# Side-chain chemistry of a minibinder against UPF0122 protein QP433_04025

The site studied on UPF0122 protein QP433_04025, from Facklamia hominis, mixes exposed carboxylates with aliphatic side chains on helices and loops. A binder must cover the nonpolar groups without leaving nearby charges stripped of water and unpaired. All structures and changes in binding described here came from a computational model that judged predicted interfaces, and none was measured.

Target sequence (possibly one domain of the protein): MTLEKTVYMNKLLSFYQDLLTEKQQAIMRDYYEEDYSLAEISQNQGISRQGVHDHVRRSEQALLELESVLHLAQKSDQRLANYRHLESIIDRPTEASHLLKQLIQEEMNL

Starting 89-residue minibinder: MTREELLAEFRRVVRENPRPAYSRVLARWLERRGIDVDEIIAALLEDYPPEARAEFLRRLREAGAKTAQEVLKVYATFSPEYEVRAARR

Modelled complex:
């Protein structure tokens, strides 16, 4: 599993995981956050390896469909890029630069 | 995947995804593959000029950052050009 996919799926989980069932959330965190194998997850969650694989695949599809409609991850990335660009233009401390720093911090916590 | 390939992928992904929220995931992925914190620091600094390297290391000491996750959190908020300029003031 590539690091790029791992990071991307964790990004989608940060926006959408509450729309998955609690069981799906637990399996996806084991798979994408903890980087456990299917065998390890099967043992941790008490279901077959095939059941783990099916849950991961369905949850992946659900996350991709949600992002294809709502674009929350994409919009967040665009906002952060815009904020950082604006920050690079401001050359001295102002009330605007202070607020911008707060906006950047807030977006980075998503 | 070779160690060099792992570190190259890590550098590319972290540059493209510079958020503190990913620090735990990145650290865990590297840990599972046997990459230690000194290798992570070296990989992050590879593209930094000397002044930025010195300032980043100072920020790590100031934060008491000892784990991969803590190092990656500092990196995610560190802008080499801005931080060097601010330090000179």

In the starting design, binder helix 1 lay against target L3, E4 and V7. The following loop reached toward target S76, D77 and L80, and helix 2 ran alongside target E33, E34 and D35. Each trial mutated the parent, meaning the best design up to that point. All mutations refer to the binder.

## Trial 1: E9M, R12H, V25K

With E9M and R12H in helix 1 and V25K in helix 2, predicted affinity was far lower. In the parent, E9 hydrogen-bonded to the backbone of target L3, R12 paired with target E4, and V25 rested against target N10 and E33. The model could not place the mutant reliably, so its contacts were unknown and no single mutation could be blamed. The parent was retained.

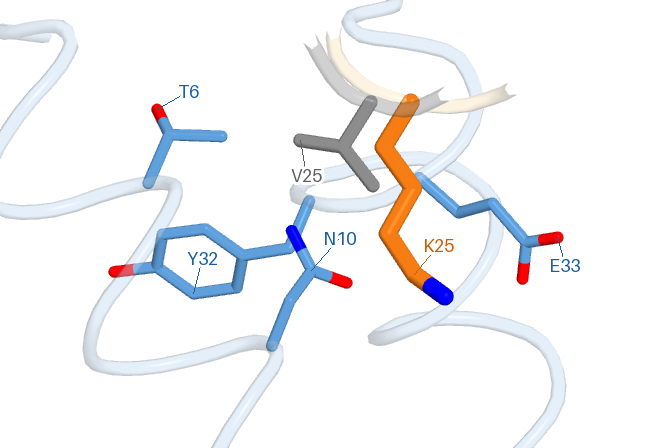
V25K near target T6, N10, Y32 and E33, with the old side chain gray, the new one orange and target residues blue. The close-ups each come from a single predicted structure, whose polar contacts are dashed; the text counts only contacts that most of the models share.

## Trial 2: L26E, R28E

The helix 2 mutations L26E and R28E left computed binding about the same. Position 26 went from resting against target L3 to only grazing L3 and V7. At position 28, a salt bridge and backbone hydrogen bond with target E34 gave way to adjacent negative charges. New contacts elsewhere, including binder Y82 with target R84, may have offset these losses. Neither mutation was kept.

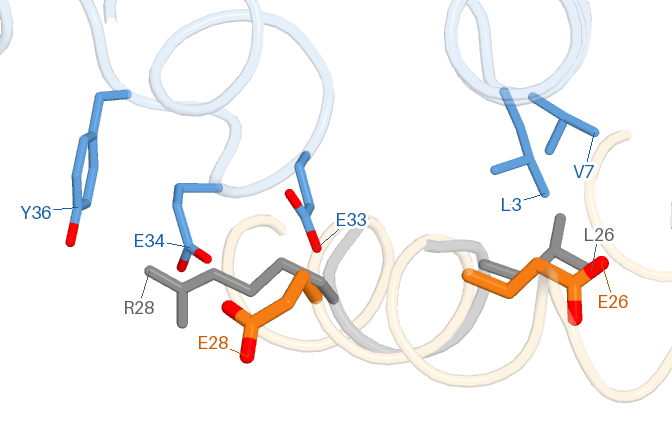
L26E and R28E with target L3, V7, E33 and E34.

## Trial 3: T77Y

T77Y, in helix 5, raised predicted affinity. Threonine had made no lasting target contact, whereas tyrosine reached target M108, and binder P80 and V84 now met target R84 and S88. An aromatic ring suits methionine's flexible, polarizable side chain, and probably helped bring this helix into the interface. The mutant became the parent.

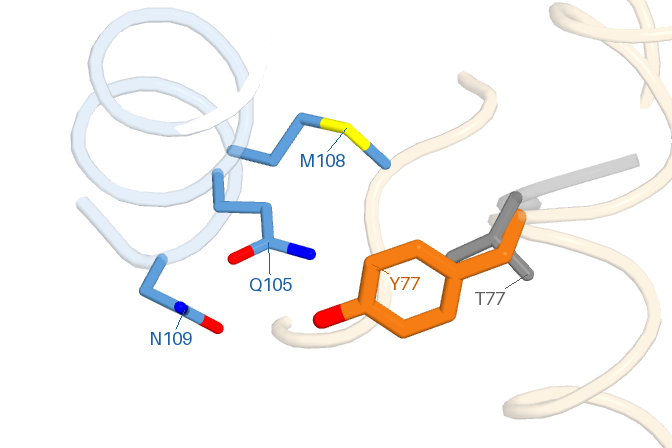
T77Y beside target Q105, M108 and N109.

## Trial 4: L6I, R15K, L26Q

A design carrying L6I and R15K in helix 1 and L26Q in helix 2 was more likely to bind, by the model. Positions 6 and 15 had no persistent target contact before or after, and Q26 lay against target L3 as leucine had. Binder E9 and W29 gained hydrogen bonds to the backbone of target E4 and M1, respectively, suggesting a subtle reseating that could not be traced to one mutation. All three were carried forward.

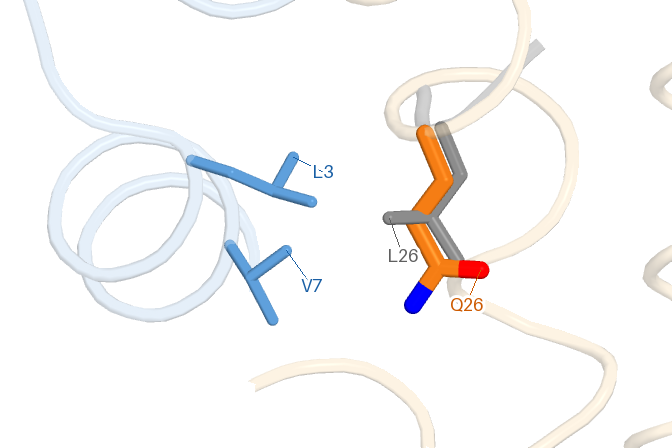
L26Q next to target L3 and V7.

## Trial 5: Y22M

Predicted affinity was essentially unchanged by Y22M in helix 2. Tyrosine had covered target V7 and K11, and methionine covered V7 and N10, while binder R19 lost its hydrogen bonds to target S76. Nonpolar contact with V7 apparently did not require a ring. The parent stayed in place.

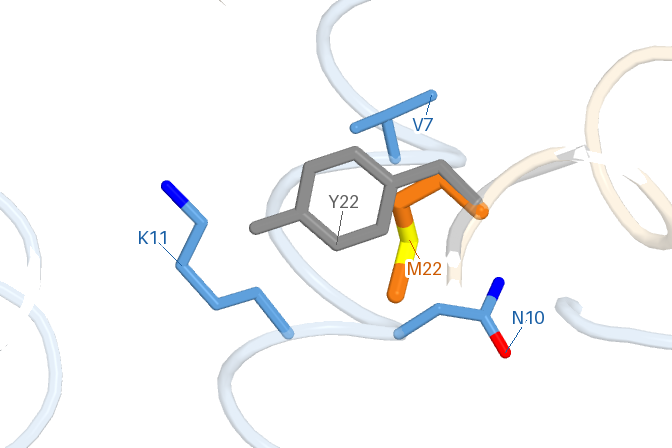
Y22M with target V7, N10 and K11.

## Trial 6: R19L, A21L

Computed binding went down with R19L in the loop and A21L in helix 2. R19 had formed a salt bridge with target D77, hydrogen-bonded to target S76 and E107, and touched target L80 and M108. Leucine kept only the L80 contact, and position 21 remained at the fringe of the interface. Loss of the arginine's polar network was the likelier cause, though it was not tested alone. Both mutations were dropped.

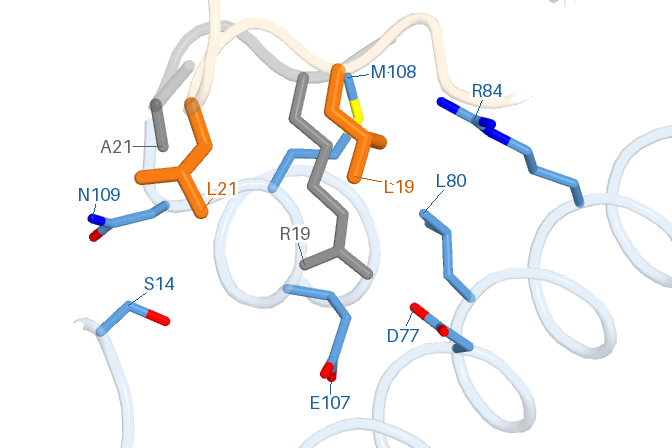
R19L and A21L among target D77, L80, E107, M108 and N109.

## Trial 7: E9F, W29Y

Combining E9F in helix 1 with W29Y in helix 2 made the design far less likely to bind, by the model. Both parent residues had held the target's N-terminus: E9 hydrogen-bonded to the backbone of L3 and E4, while W29 bonded to that of M1 and covered T2, L3 and T6. Phenylalanine cannot replace glutamate's hydrogen bonds, and tyrosine offers less surface than tryptophan, but no dependable structure emerged to test either explanation. The mutant was discarded.

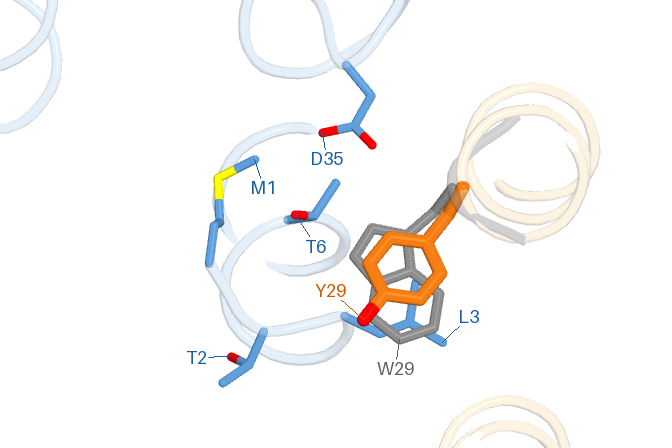
W29Y near target M1, T2, L3 and T6.

## Trial 8: N17Y

The loop mutation N17Y made no appreciable difference to computed binding. Asparagine's hydrogen bond to target D77 was replaced by tyrosine contacts with target V7 and K11, which seemed a roughly even exchange of polar bonding for buried surface. N17 was retained.

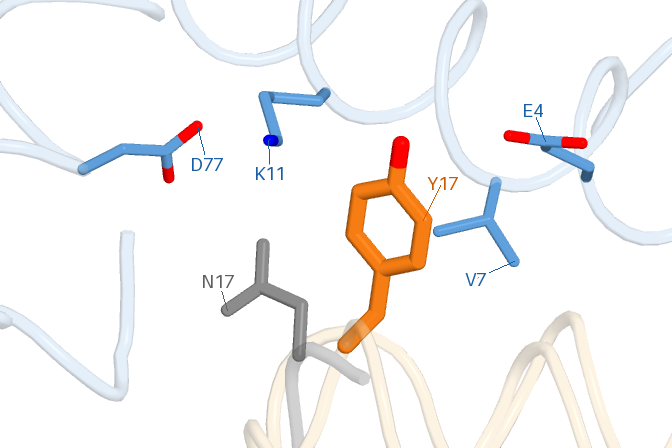
N17Y with target V7, K11 and D77.

## Trial 9: E9D, R32D

Predicted affinity was lower after E9D in helix 1 and R32D in helix 2. The shorter D9 kept the hydrogen bond to the backbone of target L3 but not that of E4. R32 had paired with target E40 and bonded to the backbone of target D35, whereas D32 merely set a negative charge beside D35. Charge reversal at this acidic loop plausibly contributed, and the pair was not kept.

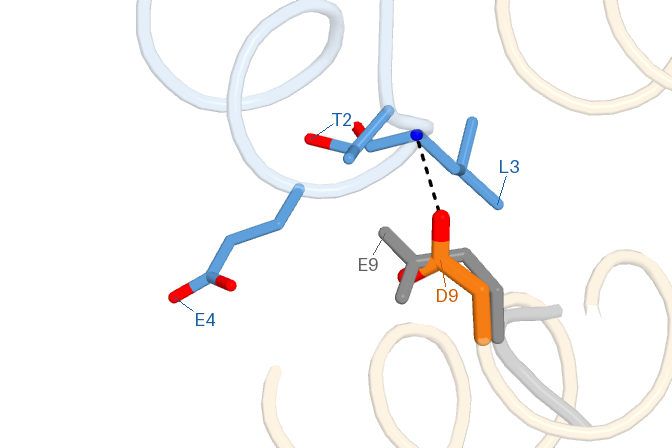
E9D beside target T2, L3 and E4.

## Trial 10: A21S, S23A

Computed binding went up with A21S and S23A, both in helix 2. A21 had only brushed the target's C-terminus, but serine hydrogen-bonded to the backbone of M108 and rested against N109. Position 23 made no lasting target contact in either form. The new hydroxyl offered the most direct explanation, although alanine's helix preference could also have helped. This design became the parent.

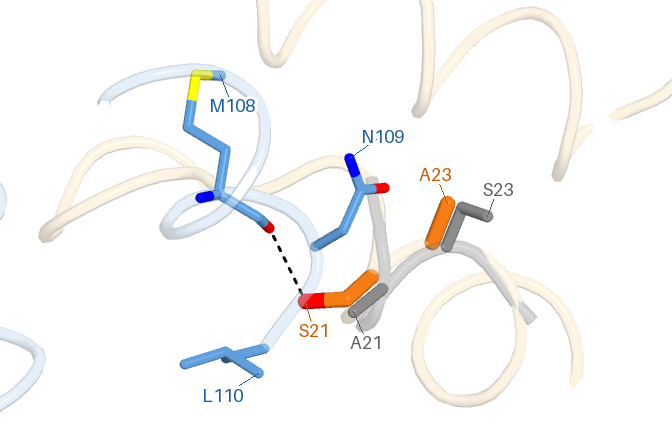
A21S and S23A near target M108, N109 and L110.

## Trial 11: V13A, Y22M, R24I

V13A in helix 1, together with Y22M and R24I in helix 2, lowered predicted affinity. A13 still touched target L3 but no longer E4, M22 gave up tyrosine's hydrogen bond to target K11, and I24 forfeited salt bridges with target E33 and E34. Binder R12 also lost its pairing with target E4. Since Y22M alone had been neutral in an earlier parent, the other two mutations were the stronger suspects. None was adopted.

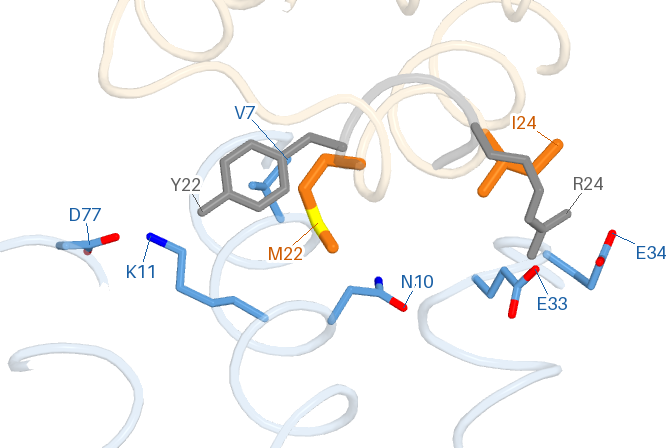
Y22M and R24I with target V7, N10, K11, E33 and E34.

## Trial 12: R12L, R28Q, R33A

With R12L in helix 1 and R28Q and R33A in helix 2, computed binding went down sharply. The three arginines had formed salt bridges with target E4, E34 and D35, respectively. The mutant's position on the target was too uncertain to interpret, but removing so much positive charge opposite an acidic surface was a reasonable explanation. The parent was kept.

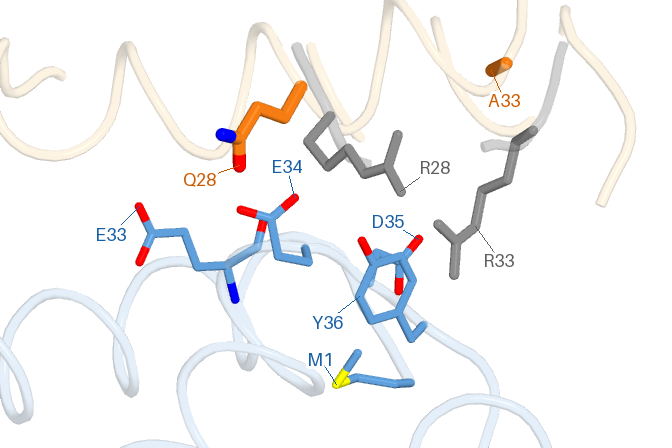
R28Q and R33A near target M1, E34 and D35.

## Trial 13: R19Q, R33I, Y77M

The model rated binding far less likely for R19Q in the loop, R33I in helix 2 and Y77M in helix 5. Q19 only skimmed the site around target D77 that arginine had gripped, and I33 lost the bonds to target M1 and D35. The binder shifted, with M77 leaving target M108 for K101, I104, Q105 and L110. These new contacts evidently did not compensate for the lost ones, and the mutant was set aside.

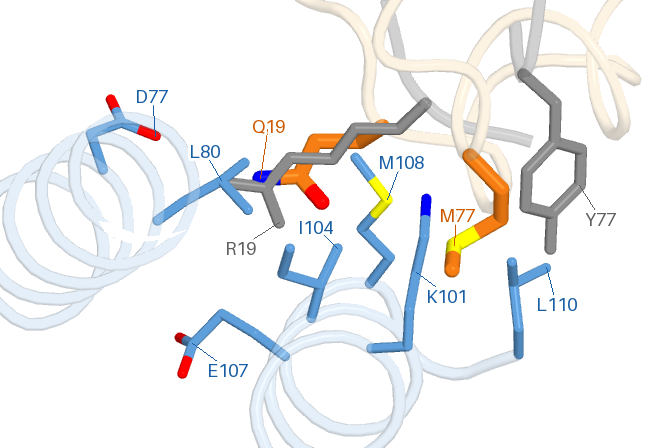
R19Q and Y77M among target D77, L80, K101, I104, M108 and L110.

## Trial 14: E9P, R32K

Predicted affinity was much lower with E9P in helix 1 and R32K in helix 2. Proline lost the hydrogen bonds to the backbone of target L3 and E4, and may have distorted its own helix. Lysine kept the bond to the backbone of target D35 but lost target Y36 and the E40 salt bridge, so positive charge alone did not reproduce arginine's contacts. Neither mutation was retained.

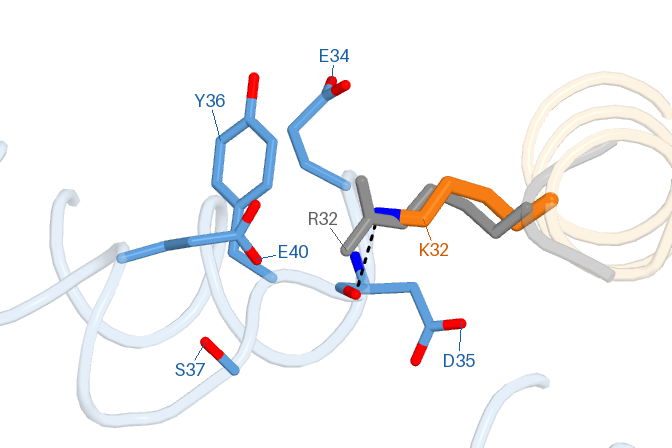
R32K beside target D35, Y36 and E40.

## Trial 15: E9M, R19Y, Y22M

A large fall in computed binding followed E9M in helix 1, R19Y in the loop and Y22M in helix 2. M9 touched target T2 and L3 without glutamate's hydrogen bonds. Y19 hydrogen-bonded to target D77 and touched L80, but lacked the salt bridge and the links to target S76, E107 and M108. M22 again lost target K11. The accumulated polar losses probably explained the result, and the parent stood.

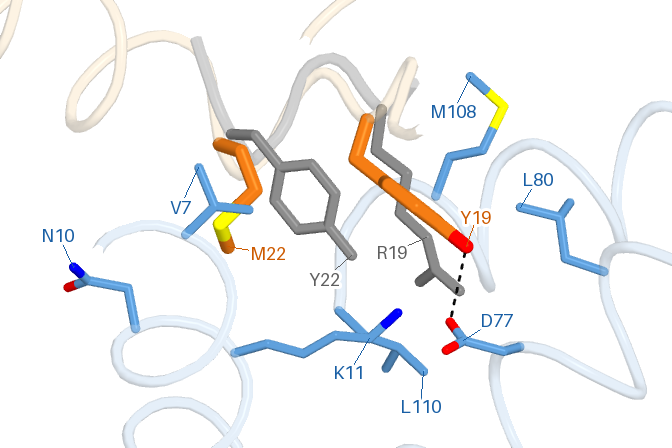
R19Y and Y22M with target V7, K11, D77 and L80.

## Trial 16: E9S, N17L

E9S in helix 1 and N17L in the loop made the design less likely to bind, by the model. Serine still hydrogen-bonded to target L3 and E4 and removed a like-charge pairing, but no longer covered L3. Leucine traded the hydrogen bond to target D77 for contact with D77 and L80. Lost coverage of L3, or a nonpolar group against a carboxylate, could have been responsible. Both mutations were dropped.

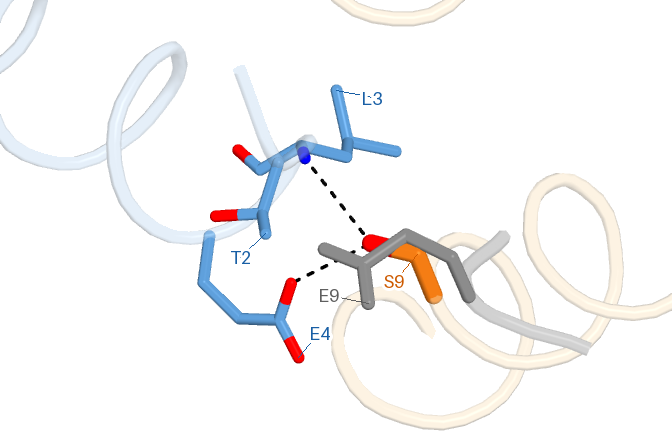
E9S next to target T2, L3 and E4.

## Trial 17: R32W

On its own, R32W in helix 2 made predicted affinity far lower. Tryptophan still lay against target D35 and Y36, but its hydrogen bond went to the backbone of E34 instead of D35, and the E40 salt bridge vanished. Binder W29 also lost target T6. Aromatic bulk appeared a poor substitute for a guanidinium group at this acidic loop, and R32 was kept.

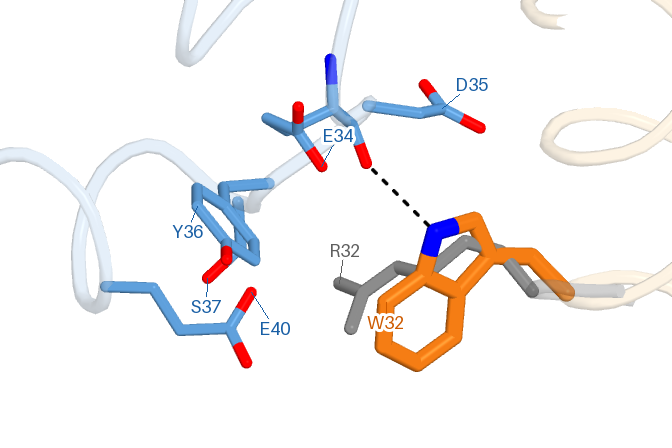
R32W with target E34, D35, Y36 and E40.

## Trial 18: A76W

Computed binding went down steeply with A76W in helix 5. Tryptophan made fuller contact with target M108 than alanine had, but hydrogen bonds from binder N17 to target D77 and from binder Y22 to target K11 disappeared. The large ring may have nudged the interface out of register, although the contacts did not fully explain so large a loss. The mutation was not adopted.

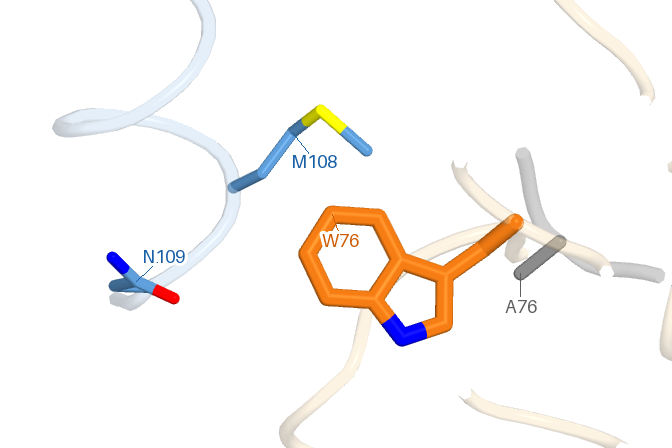
A76W beside target M108 and N109.

## Trial 19: Y22M, R24W, Y77R

Y22M and R24W in helix 2, with Y77R in helix 5, gave a much lower predicted affinity. M22 lost target K11, W24 lay against target E33 and E34 without arginine's salt bridges, and R77 touched target M108 as tyrosine had. Binder R19 lost its own contact with M108. Covering carboxylates without pairing them was a plausible cost, though the mutations' effects could not be separated. The parent was retained.

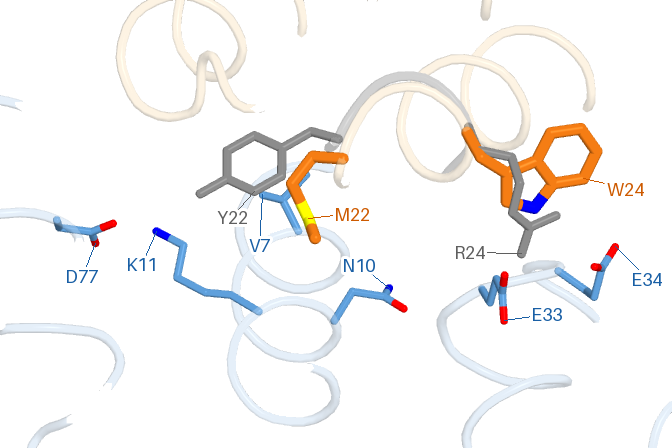
Y22M and R24W with target V7, N10, K11, E33 and E34.

## The final design

The best design came from trial 10 and carried L6I, R15K, A21S, S23A, L26Q and T77Y. Its interface was modelled with confidence, and its predicted affinity was far higher than that of the starting design.

Final sequence: MTREEILAEFRRVVKENPRPSYARVQARWLERRGIDVDEIIAALLEDYPPEARAEFLRRLREAGAKTAQEVLKVYAYFSPEYEVRAARR

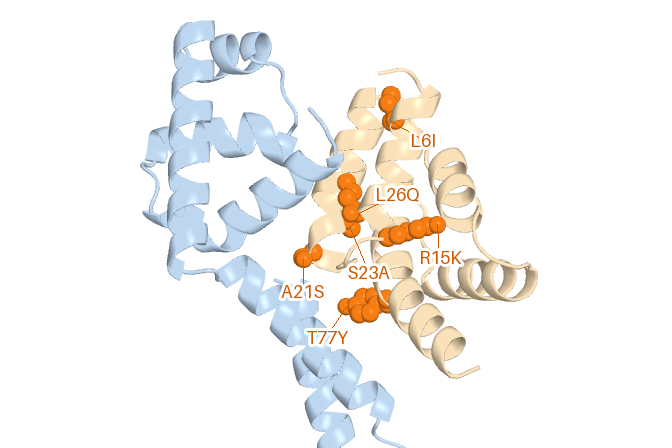
The final complex, with the target pale blue, the binder pale orange and the side chains that differ from the start as orange spheres.

## What this target wants from a binder

The predictions favored arginines facing the target's carboxylates: binder R32 at E40, R19 at D77, R24 at E33 and E34, R33 at D35, and R12 at E4. Only R32 was tested alone, so evidence for the rest came from combined mutations. Binder R28 also paired with target E34, but its reversal was tolerated alongside L26E.

At the target's N-terminus, the preferred designs surrounded L3 with binder F10, V13 and W29, while binder E9 hydrogen-bonded to the backbone. Every design that replaced E9 fared worse, though each carried other changes. At the C-terminus, the model favored tyrosine at binder position 77 against target M108 and, as part of a pair of mutations, a small hydrogen-bonding serine at position 21. Binder positions 17 and 22 were more permissive, accepting tyrosine and methionine, respectively, without gain.

The predictions argued against tryptophan at binder positions 32 and 76, against removing several arginines at once, and against trading salt bridges for nonpolar contact with the target's acidic side chains.